Q: The target is a MarR family transcriptional regulator from Ligaoa zhengdingensis: MQDQTEKLVEDLIINFSDMRRQHMSRHASREQCLWEGERAVMFCVHSAGPAGMRATDIAQALNVAAPTITPVLNRLQAKGFVSRGNDERDRRIIMVSLTERGEEVLHQCMEHHRGEVRGLVDYLGEQEAQNLLRIMEKVKDYYSRVYKR

The binder is a nanobody, numbered sequentially, and starts as: QVQLQESGGGLVQAGGSLRLSCAASGRTDNVFIIGWFRQAPGKEREFVAAILLIGDTTYDADSVKGRFAISRDNAKNTVYLQMNSLKPEDTAVYYCAAYELGDLFGGPYLEEYWGQGTQVTVSS

Folding the sequences together gives this model.
Amino acid sequence: MQDQTEKLVEDLIINFSDMRRQHMSRHASREQCLWEGERAVMFCVHSAGPAGMRATDIAQALNVAAPTITPVLNRLQAKGFVSRGNDERDRRIIMVSLTERGEEVLHQCMEHHRGEVRGLVDYLGEQEAQNLLRIMEKVKDYYSRVYKR
Amino acid sequence: QVQLQESGGGLVQAGGSLRLSCAASGRTDNVFIIGWFRQAPGKEREFVAAILLIGDTTYDADSVKGRFAISRDNAKNTVYLQMNSLKPEDTAVYYCAAYELGDLFGGPYLEEYWGQGTQVTVSS
Repeated sequence: MQDQTEKLVEDLIINFSDMRRQHMSRHASREQCLWEGERAVMFCVHSAGPAGMRATDIAQALNVAAPTITPVLNRLQAKGFVSRGNDERDRRIIMVSLTERGEEVLHQCMEHHRGEVRGLVDYLGEQEAQNLLRIMEKVKDYYSRVYKR
Repeated sequence: QVQLQESGGGLVQAGGSLRLSCAASGRTDNVFIIGWFRQAPGKEREFVAAILLIGDTTYDADSVKGRFAISRDNAKNTVYLQMNSLKPEDTAVYYCAAYELGDLFGGPYLEEYWGQGTQVTVSS
């Protein structure tokens, strides 16, 4: 019993690693490639509406230290995907918003991601895709409990 | 899964007030922002207001600044939209939305949860 459990654990570790490696190789494609950190920042800014999000709030939403965000914002601004400005109510607050090009790129990333997931659902078939969804919800619940401690 | 239930919509005269509620239930621990959107007939859905759940930061659309205020109940997963000085142009179905970042496969992806909407009608 324990030997079979340890073998299952080892097999899952290997398979998760393989899936991540394959995924990273596919996302090396240039036109749609955003770093995971860049994509996370852009999604946060998008969720706060068209006026953008405070830089400190982005760090809070991503659960990272504020200095971690600055290099990502610099890269995104250099790419023309975000702009920085002062908050109307407090000029010491830096607001981050998506540019028109940034919105377009994020939309293309969302459409690409949705297409990849649709392809997986088509491959698995509806029954197996629903089973995957159920298992994924259980996994998310487990991690929510573990990190809540 | 996050489930959202809006309430508080109705018919009100111009200049009046309404308070909308959005009750969030289910697995809400990873939701980082909850917001309100609205959609008038024949128009695109537009952002109204949002509140960051870690802290008190709020965000408002320019069209509702000074008239609408988003807030939340610290004891419950309930978000409110106080709507004052209502105008006929505010007539719309109002939707509550909740956001979390998923990253189990493919890295960060925005997971969106939407309520069924509540009708607000402002008569002249």

How does it sit?

A: All structures and binding effects here come from computation rather than measurement. CDR1 touches target Cys44, Ser47, Ala48 and Ala61, and reaches the helix carrying Glu137 and Ser144. In CDR2, Tyr59 hydrogen-bonds to target Arg54 and Asp57. CDR3 lies against target Glu36, Phe43 and Leu62. This design is the first parent, the one each trial modifies until another beats it.

Q: Would it bind better or worse after D29N/I33T/Y59W/Y99L?

A: Much worse, by prediction, with no reliable pose. Binder Tyr59 loses the hydroxyl suited to target Asp57, and Thr33 brings polarity to Ile33's contact with target Ser47 and Ala48. Either could contribute.

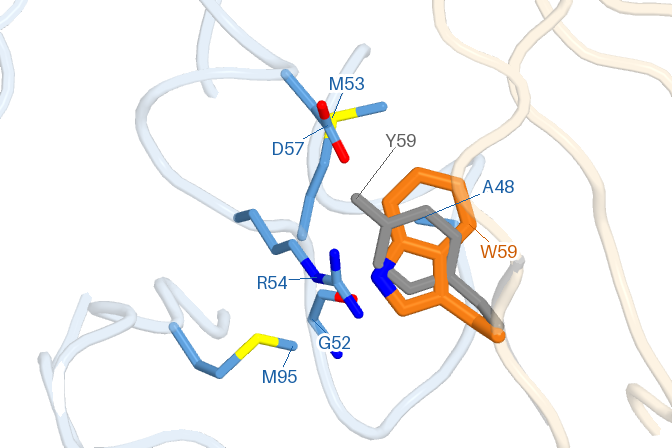
Y59W overlaid on the parent's pose near target Arg54 and Asp57, with the old side chain gray, the new orange and target residues blue. In every panel, a dashed line is a polar contact in that particular model; a bond that most other predictions lack is treated as absent in the text.

Q: Can T57Y/T58Q/F105V out-bind the parent?

A: No, it is predicted to fall far short, and its placement is uncertain. Of these binder residues, only Thr57 has a steady contact, with target Asp57. Tyrosine may crowd that spot.

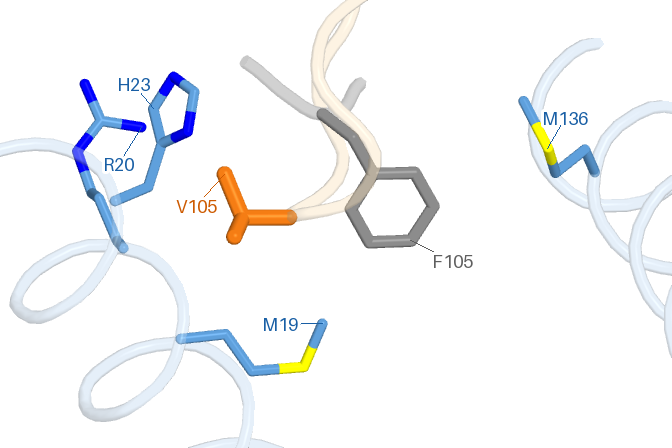
F105V near target Met19, His23 and Met136.

Q: Would T57S/P108L compromise the hold?

A: Unlikely; the modelled hold tightens greatly, making this the parent. Binder Ser57 hydrogen-bonds to target Asp57, where threonine merely packed. Binder Leu108 keeps the contact with target Glu36 and adds backbone hydrogen bonds to it and Arg39, perhaps because, unlike proline, it has an amide hydrogen. Binder Thr58 and Tyr59 also gain bonds to target Arg54.

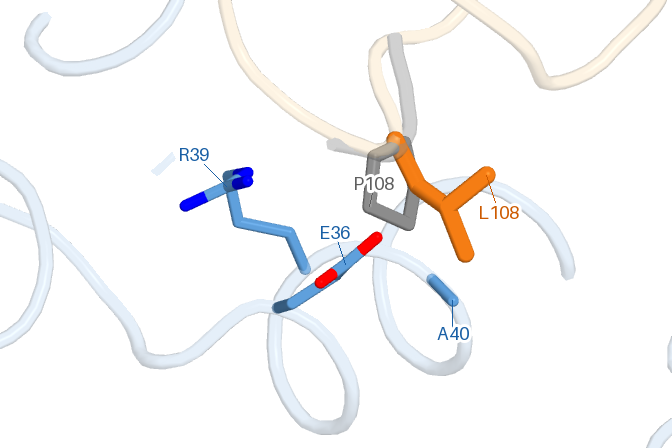
P108L beside target Glu36, Arg39 and Ala40.

Q: My colleague thinks D29E/L52F/F105I binds more poorly than the parent. True?

A: Yes, much more poorly, in the prediction. Binder Glu29 keeps the bond to target Ser144, and Phe52 broadens its contact around target Asp57. But binder Phe105, which in this parent rests on target Leu120, Leu132 and Met136, gives way to an isoleucine touching only Met19. That shrinkage may be costly, and the new bonds to target Arg54 also vanish.

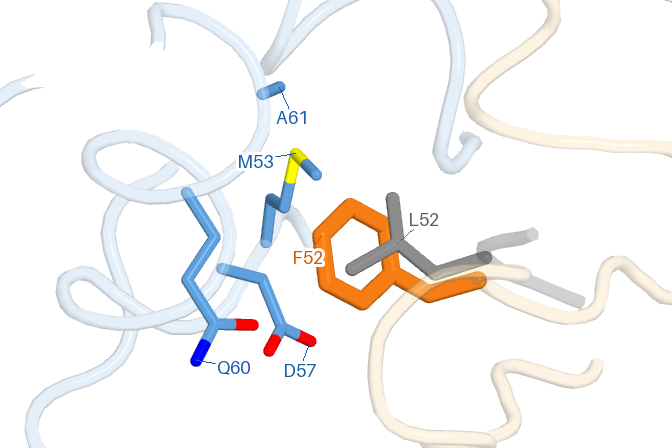
L52F beside target Met53, Asp57, Gln60 and Ala61.

Q: Verdict on F32H/F105Q/G106L?

A: Detrimental, as computed, and the pose shifts. Binder His32 trades packing on target Cys44, Ser47 and Ala61 for a bond to Ala61's backbone. Binder Gln105 leaves the hydrophobic patch for target Tyr143, and Leu106 finds no steady partner. Polar groups may be poor substitutes for these two phenylalanines.

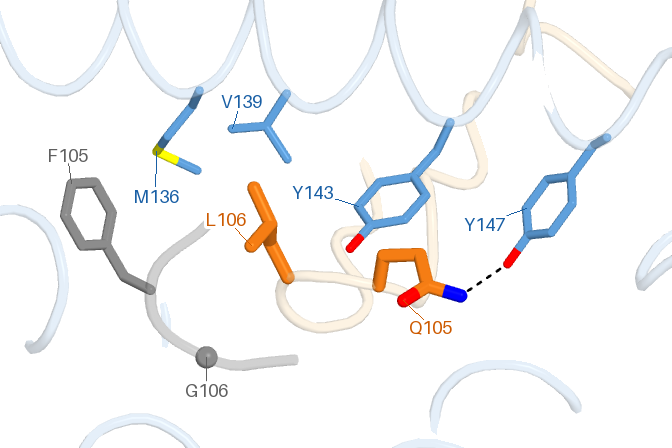
F105Q/G106L near target Met136 and Tyr143, with the parent overlaid on the new pose.

Q: Which direction does binding move with D29V/I33L/L52N/Y109F?

A: Steeply downward, by prediction, leaving no dependable pose. Binder Val29 cannot make aspartate's bond to target Ser144, and Tyr109, which lies against target Arg39, Phe43 and His113, loses its hydroxyl. The cause stays unclear.

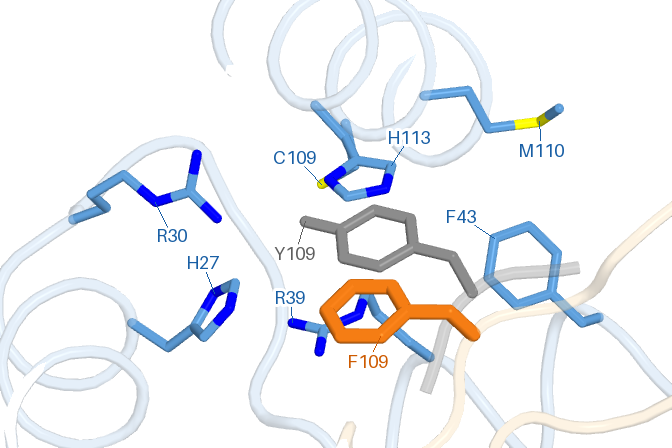
Y109F overlaid on the parent's pose near target Arg39, Phe43 and His113.

Q: Better or worse after Y59F/L104V/L110F?

A: Worse, the modelling suggests. Binder Phe59 still packs on target Ala48 and Met53 but loses tyrosine's bonds to Arg54 and Asp57, a plausible cost. Binder Val104 only grazes target Met136, while Phe110 widens its contact around target Phe43.

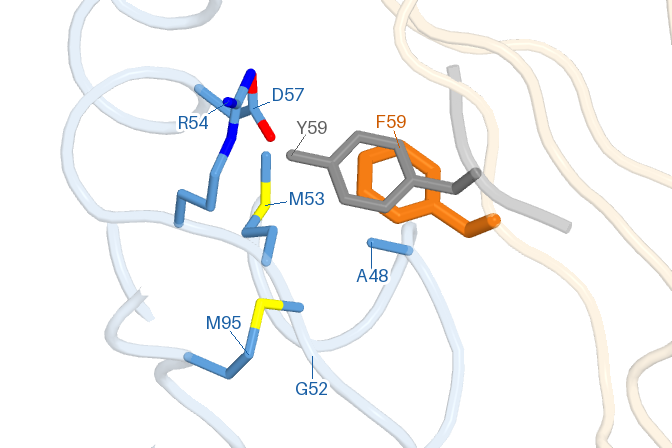
Y59F beside target Met53, Arg54 and Asp57.

Q: Can R27Q/D29Y/G106R/L108V out-bind the parent?

A: No, it is predicted to tie. Binder Gln27 and Tyr29 give up contacts with target Ser144, while Arg106 gains target His23 and His113. Binder Val108 retains target Glu36 packing and a backbone bond to Arg39. Gains and losses may cancel.

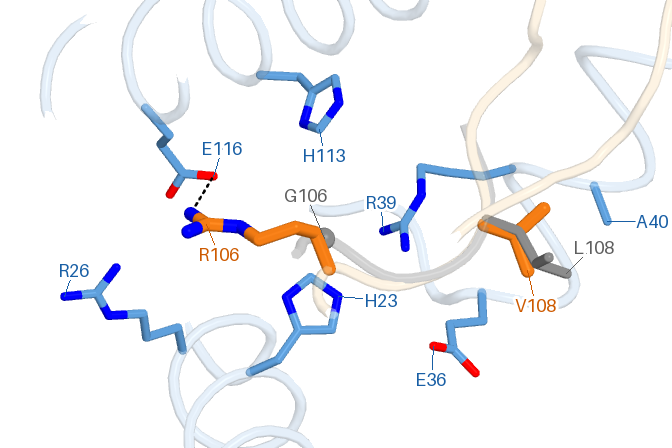
G106R/L108V near target His23, Glu36, Arg39 and His113.

Q: Would D29Q/L110F compromise the hold?

A: Unlikely; the computed hold stays about the same. Binder Gln29 drops the bond to target Ser144, which therefore seems dispensable. Binder Phe110 extends from target Phe43 to Arg39 and Ala40, but binder Leu108 and Tyr109 lose contacts with that arginine.

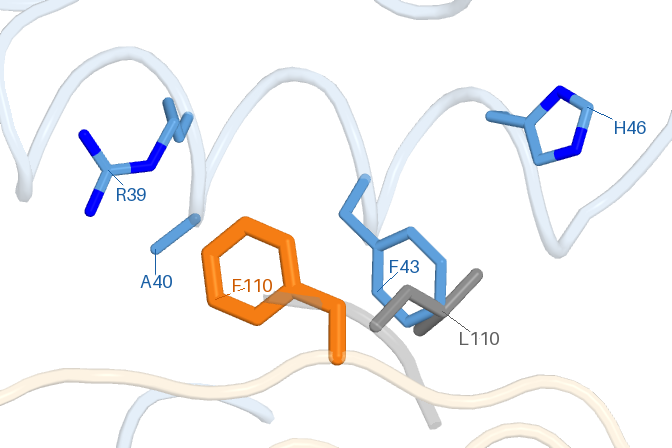
L110F beside target Arg39, Ala40 and Phe43.

Q: Is my colleague right that F32D/L101Q/L108F/L110P binds more poorly?

A: Yes, predicted binding drops sharply and no clear pose emerges. Binder Asp32 puts a charge where phenylalanine covered target Cys44 and Ala61, and Gln101 puts an amide where leucine met target Phe43. Burying either could be costly.

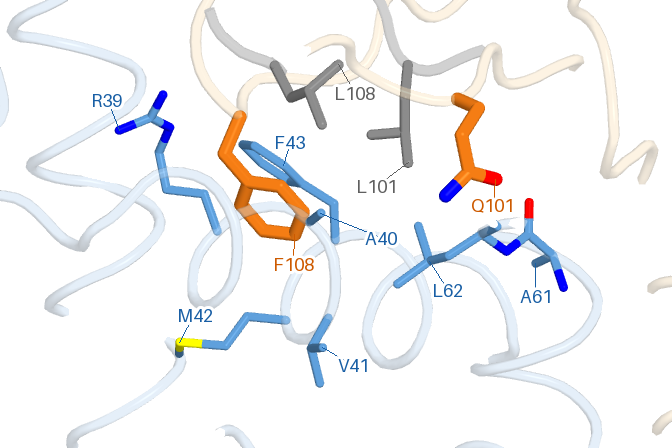
L108F/L101Q overlaid on the parent's pose near target Arg39, Ala40 and Phe43.

Q: Verdict on Y59F/L104Y/Y109F?

A: Strongly detrimental in the prediction, without a trustworthy pose. The binder again lacks the hydroxyl facing target Arg54 and Asp57. The drop exceeds the earlier Y59F variant's, so the other mutations may matter too, including the bulkier Tyr104 where leucine met target Met136.

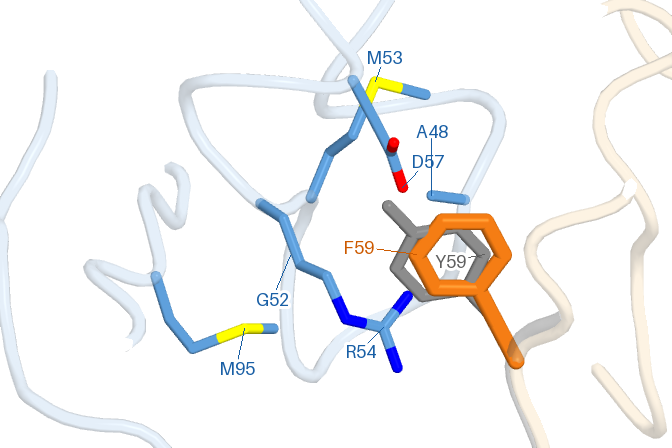
Y59F overlaid on the parent's pose near target Arg54 and Asp57.

Q: Which way does binding move with Y99E/L101I/D103F/G107T?

A: Nowhere; predicted binding stays roughly flat. Binder Glu99 keeps target Ser47 and adds Phe43, while Ile101 keeps Phe43 and adds Leu62. Binder Phe103 and Thr107 only brush target Glu36. Preserved packing may explain the tolerance.

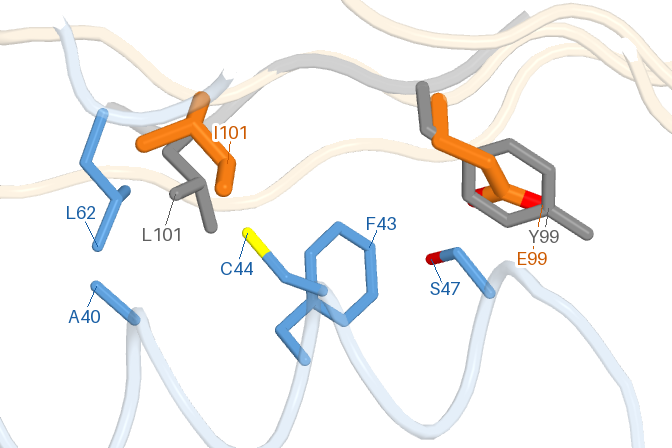
L101I/Y99E beside target Phe43, Ser47 and Leu62.

Q: Better or worse after I33L/I54K/L110P?

A: Better, by prediction, so it becomes the parent. Binder Leu33 keeps target Ser47 and Ala48, Lys54 adds a backbone bond to target Gln60, and Pro110 spreads from target Phe43 to Arg39 and Met110. Binder Phe32 and Tyr99 also reach Phe43. Fuller coverage there may help, though other variants gain it without improving.

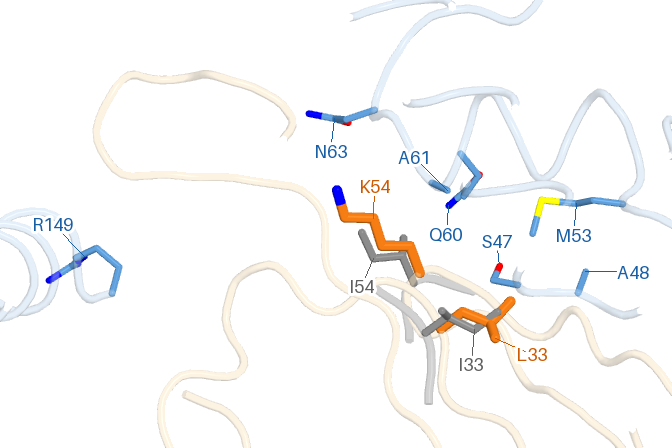
I33L/I54K near target Ser47, Ala48 and Gln60.

Q: Can L52F/L108G out-bind this parent?

A: No, the prediction is a tie. Binder Phe52 adds target Met53 to leucine's contacts, while Gly108 surrenders packing on target Glu36 and Ala40 and a backbone bond. One change may offset the other.

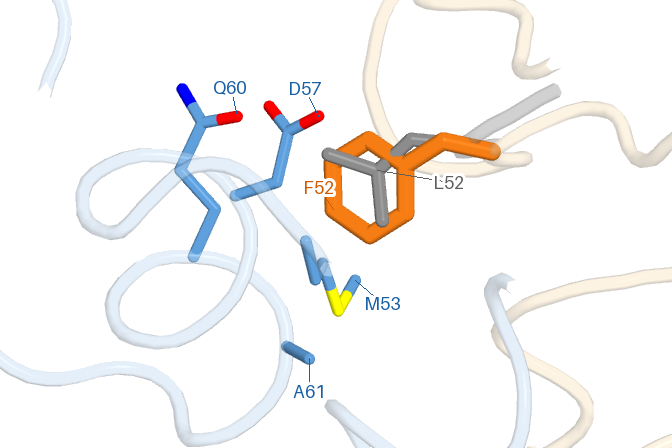
L52F beside target Met53, Asp57, Gln60 and Ala61.

Q: Would K54T/Y59V/L104P/L108R compromise the hold?

A: Yes, the predicted hold weakens severely, with no settled pose. Binder Val59 lacks tyrosine's ring and hydroxyl, Pro104 may distort the loop at target Met136, and Arg108 brings like charge near target Arg39. The blame cannot be divided.

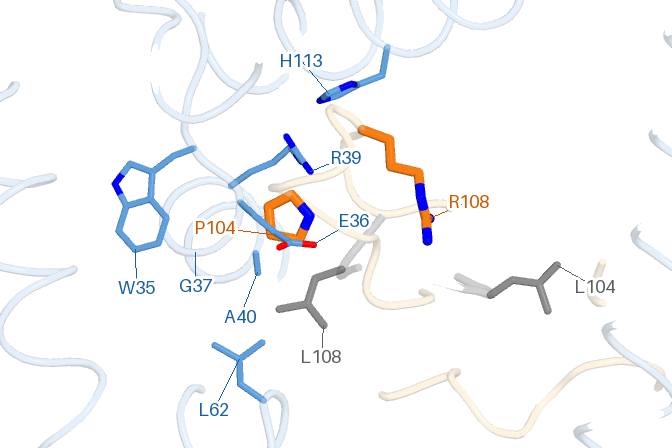
L108R/L104P overlaid on the parent's pose near target Glu36, Arg39 and Ala40.

Q: My colleague expects S57N/L101M/P110I/E112F to bind more poorly. Do you?

A: Yes, the prediction sides with your colleague. Binder Asn57 still bonds to target Asp57, but Met101 leaves target Phe43, Ile110 leaves target Arg39, and Phe112 cannot make glutamate's bond to target His46. Binder Phe32 and Leu33 also lose contacts, so small losses may accumulate.

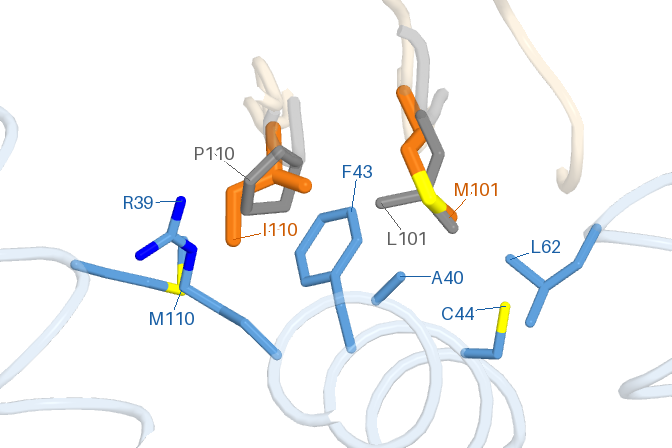
L101M/P110I near target Arg39, Phe43 and Leu62.

Q: Verdict on L52F/L104I/Y109V/E111S?

A: Beneficial, as modelled, and it replaces the parent. Binder Phe52 again adds target Met53, and Ile104 moves from target Met136 to Val139, keeping Lys140. Binder Val109 gives up target His23 and His113, and Ser111 remains peripheral. Binder Phe105 gains target Phe16, and Leu108 gains target Leu62. Added hydrophobic packing may be responsible, though no mutation is isolated.

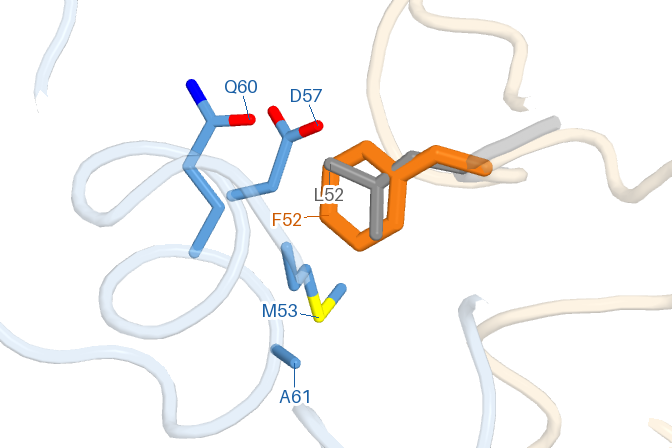
L52F against target Met53, Asp57, Gln60 and Ala61.

Q: Which design is best overall?

A: That last one, predicted to bind far better than the start, with a confident interface. It carries I33L/L52F/I54K/T57S/L104I/P108L/Y109V/L110P/E111S and reads: QVQLQESGGGLVQAGGSLRLSCAASGRTDNVFLIGWFRQAPGKEREFVAAIFLKGDSTYDADSVKGRFAISRDNAKNTVYLQMNSLKPEDTAVYYCAAYELGDIFGGLVPSEYWGQGTQVTVSS

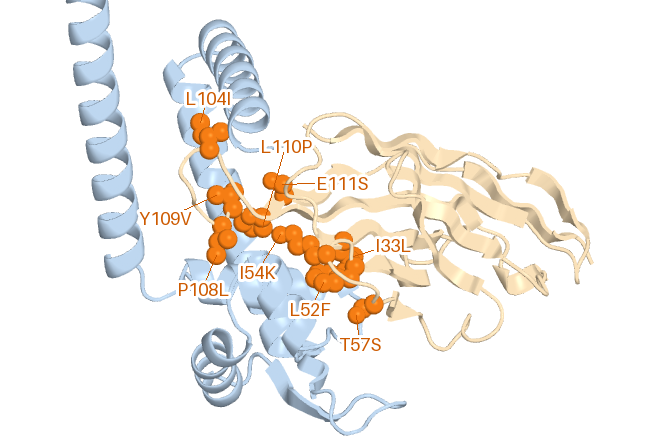
The final complex, with the target pale blue, the binder pale orange and side chains that differ from the start as orange spheres.

Q: What does this target want from a binder?

A: The predictions favor hydrogen-bonding side chains at target Arg54 and Asp57, supplied by binder Tyr59 and a small Ser57. They favor nonpolar cover from target Ala40 through Phe43 to Ala48, supplied by binder Phe32, Leu33, Leu101 and Pro110. Binder Phe52 suits target Met53 and Ala61, Ile104 suits target Val139, and Phe105 suits target Phe16. Binder Leu108 offers packing and a backbone bond at target Glu36, although variants with smaller residues there tie. Binder position 29 seems tolerant.

The predictions argue against replacing binder Tyr59 or Phe105, or making position 32 polar, since every such variant fares worse. These mutations always come in groups, however, so each preference remains an inference.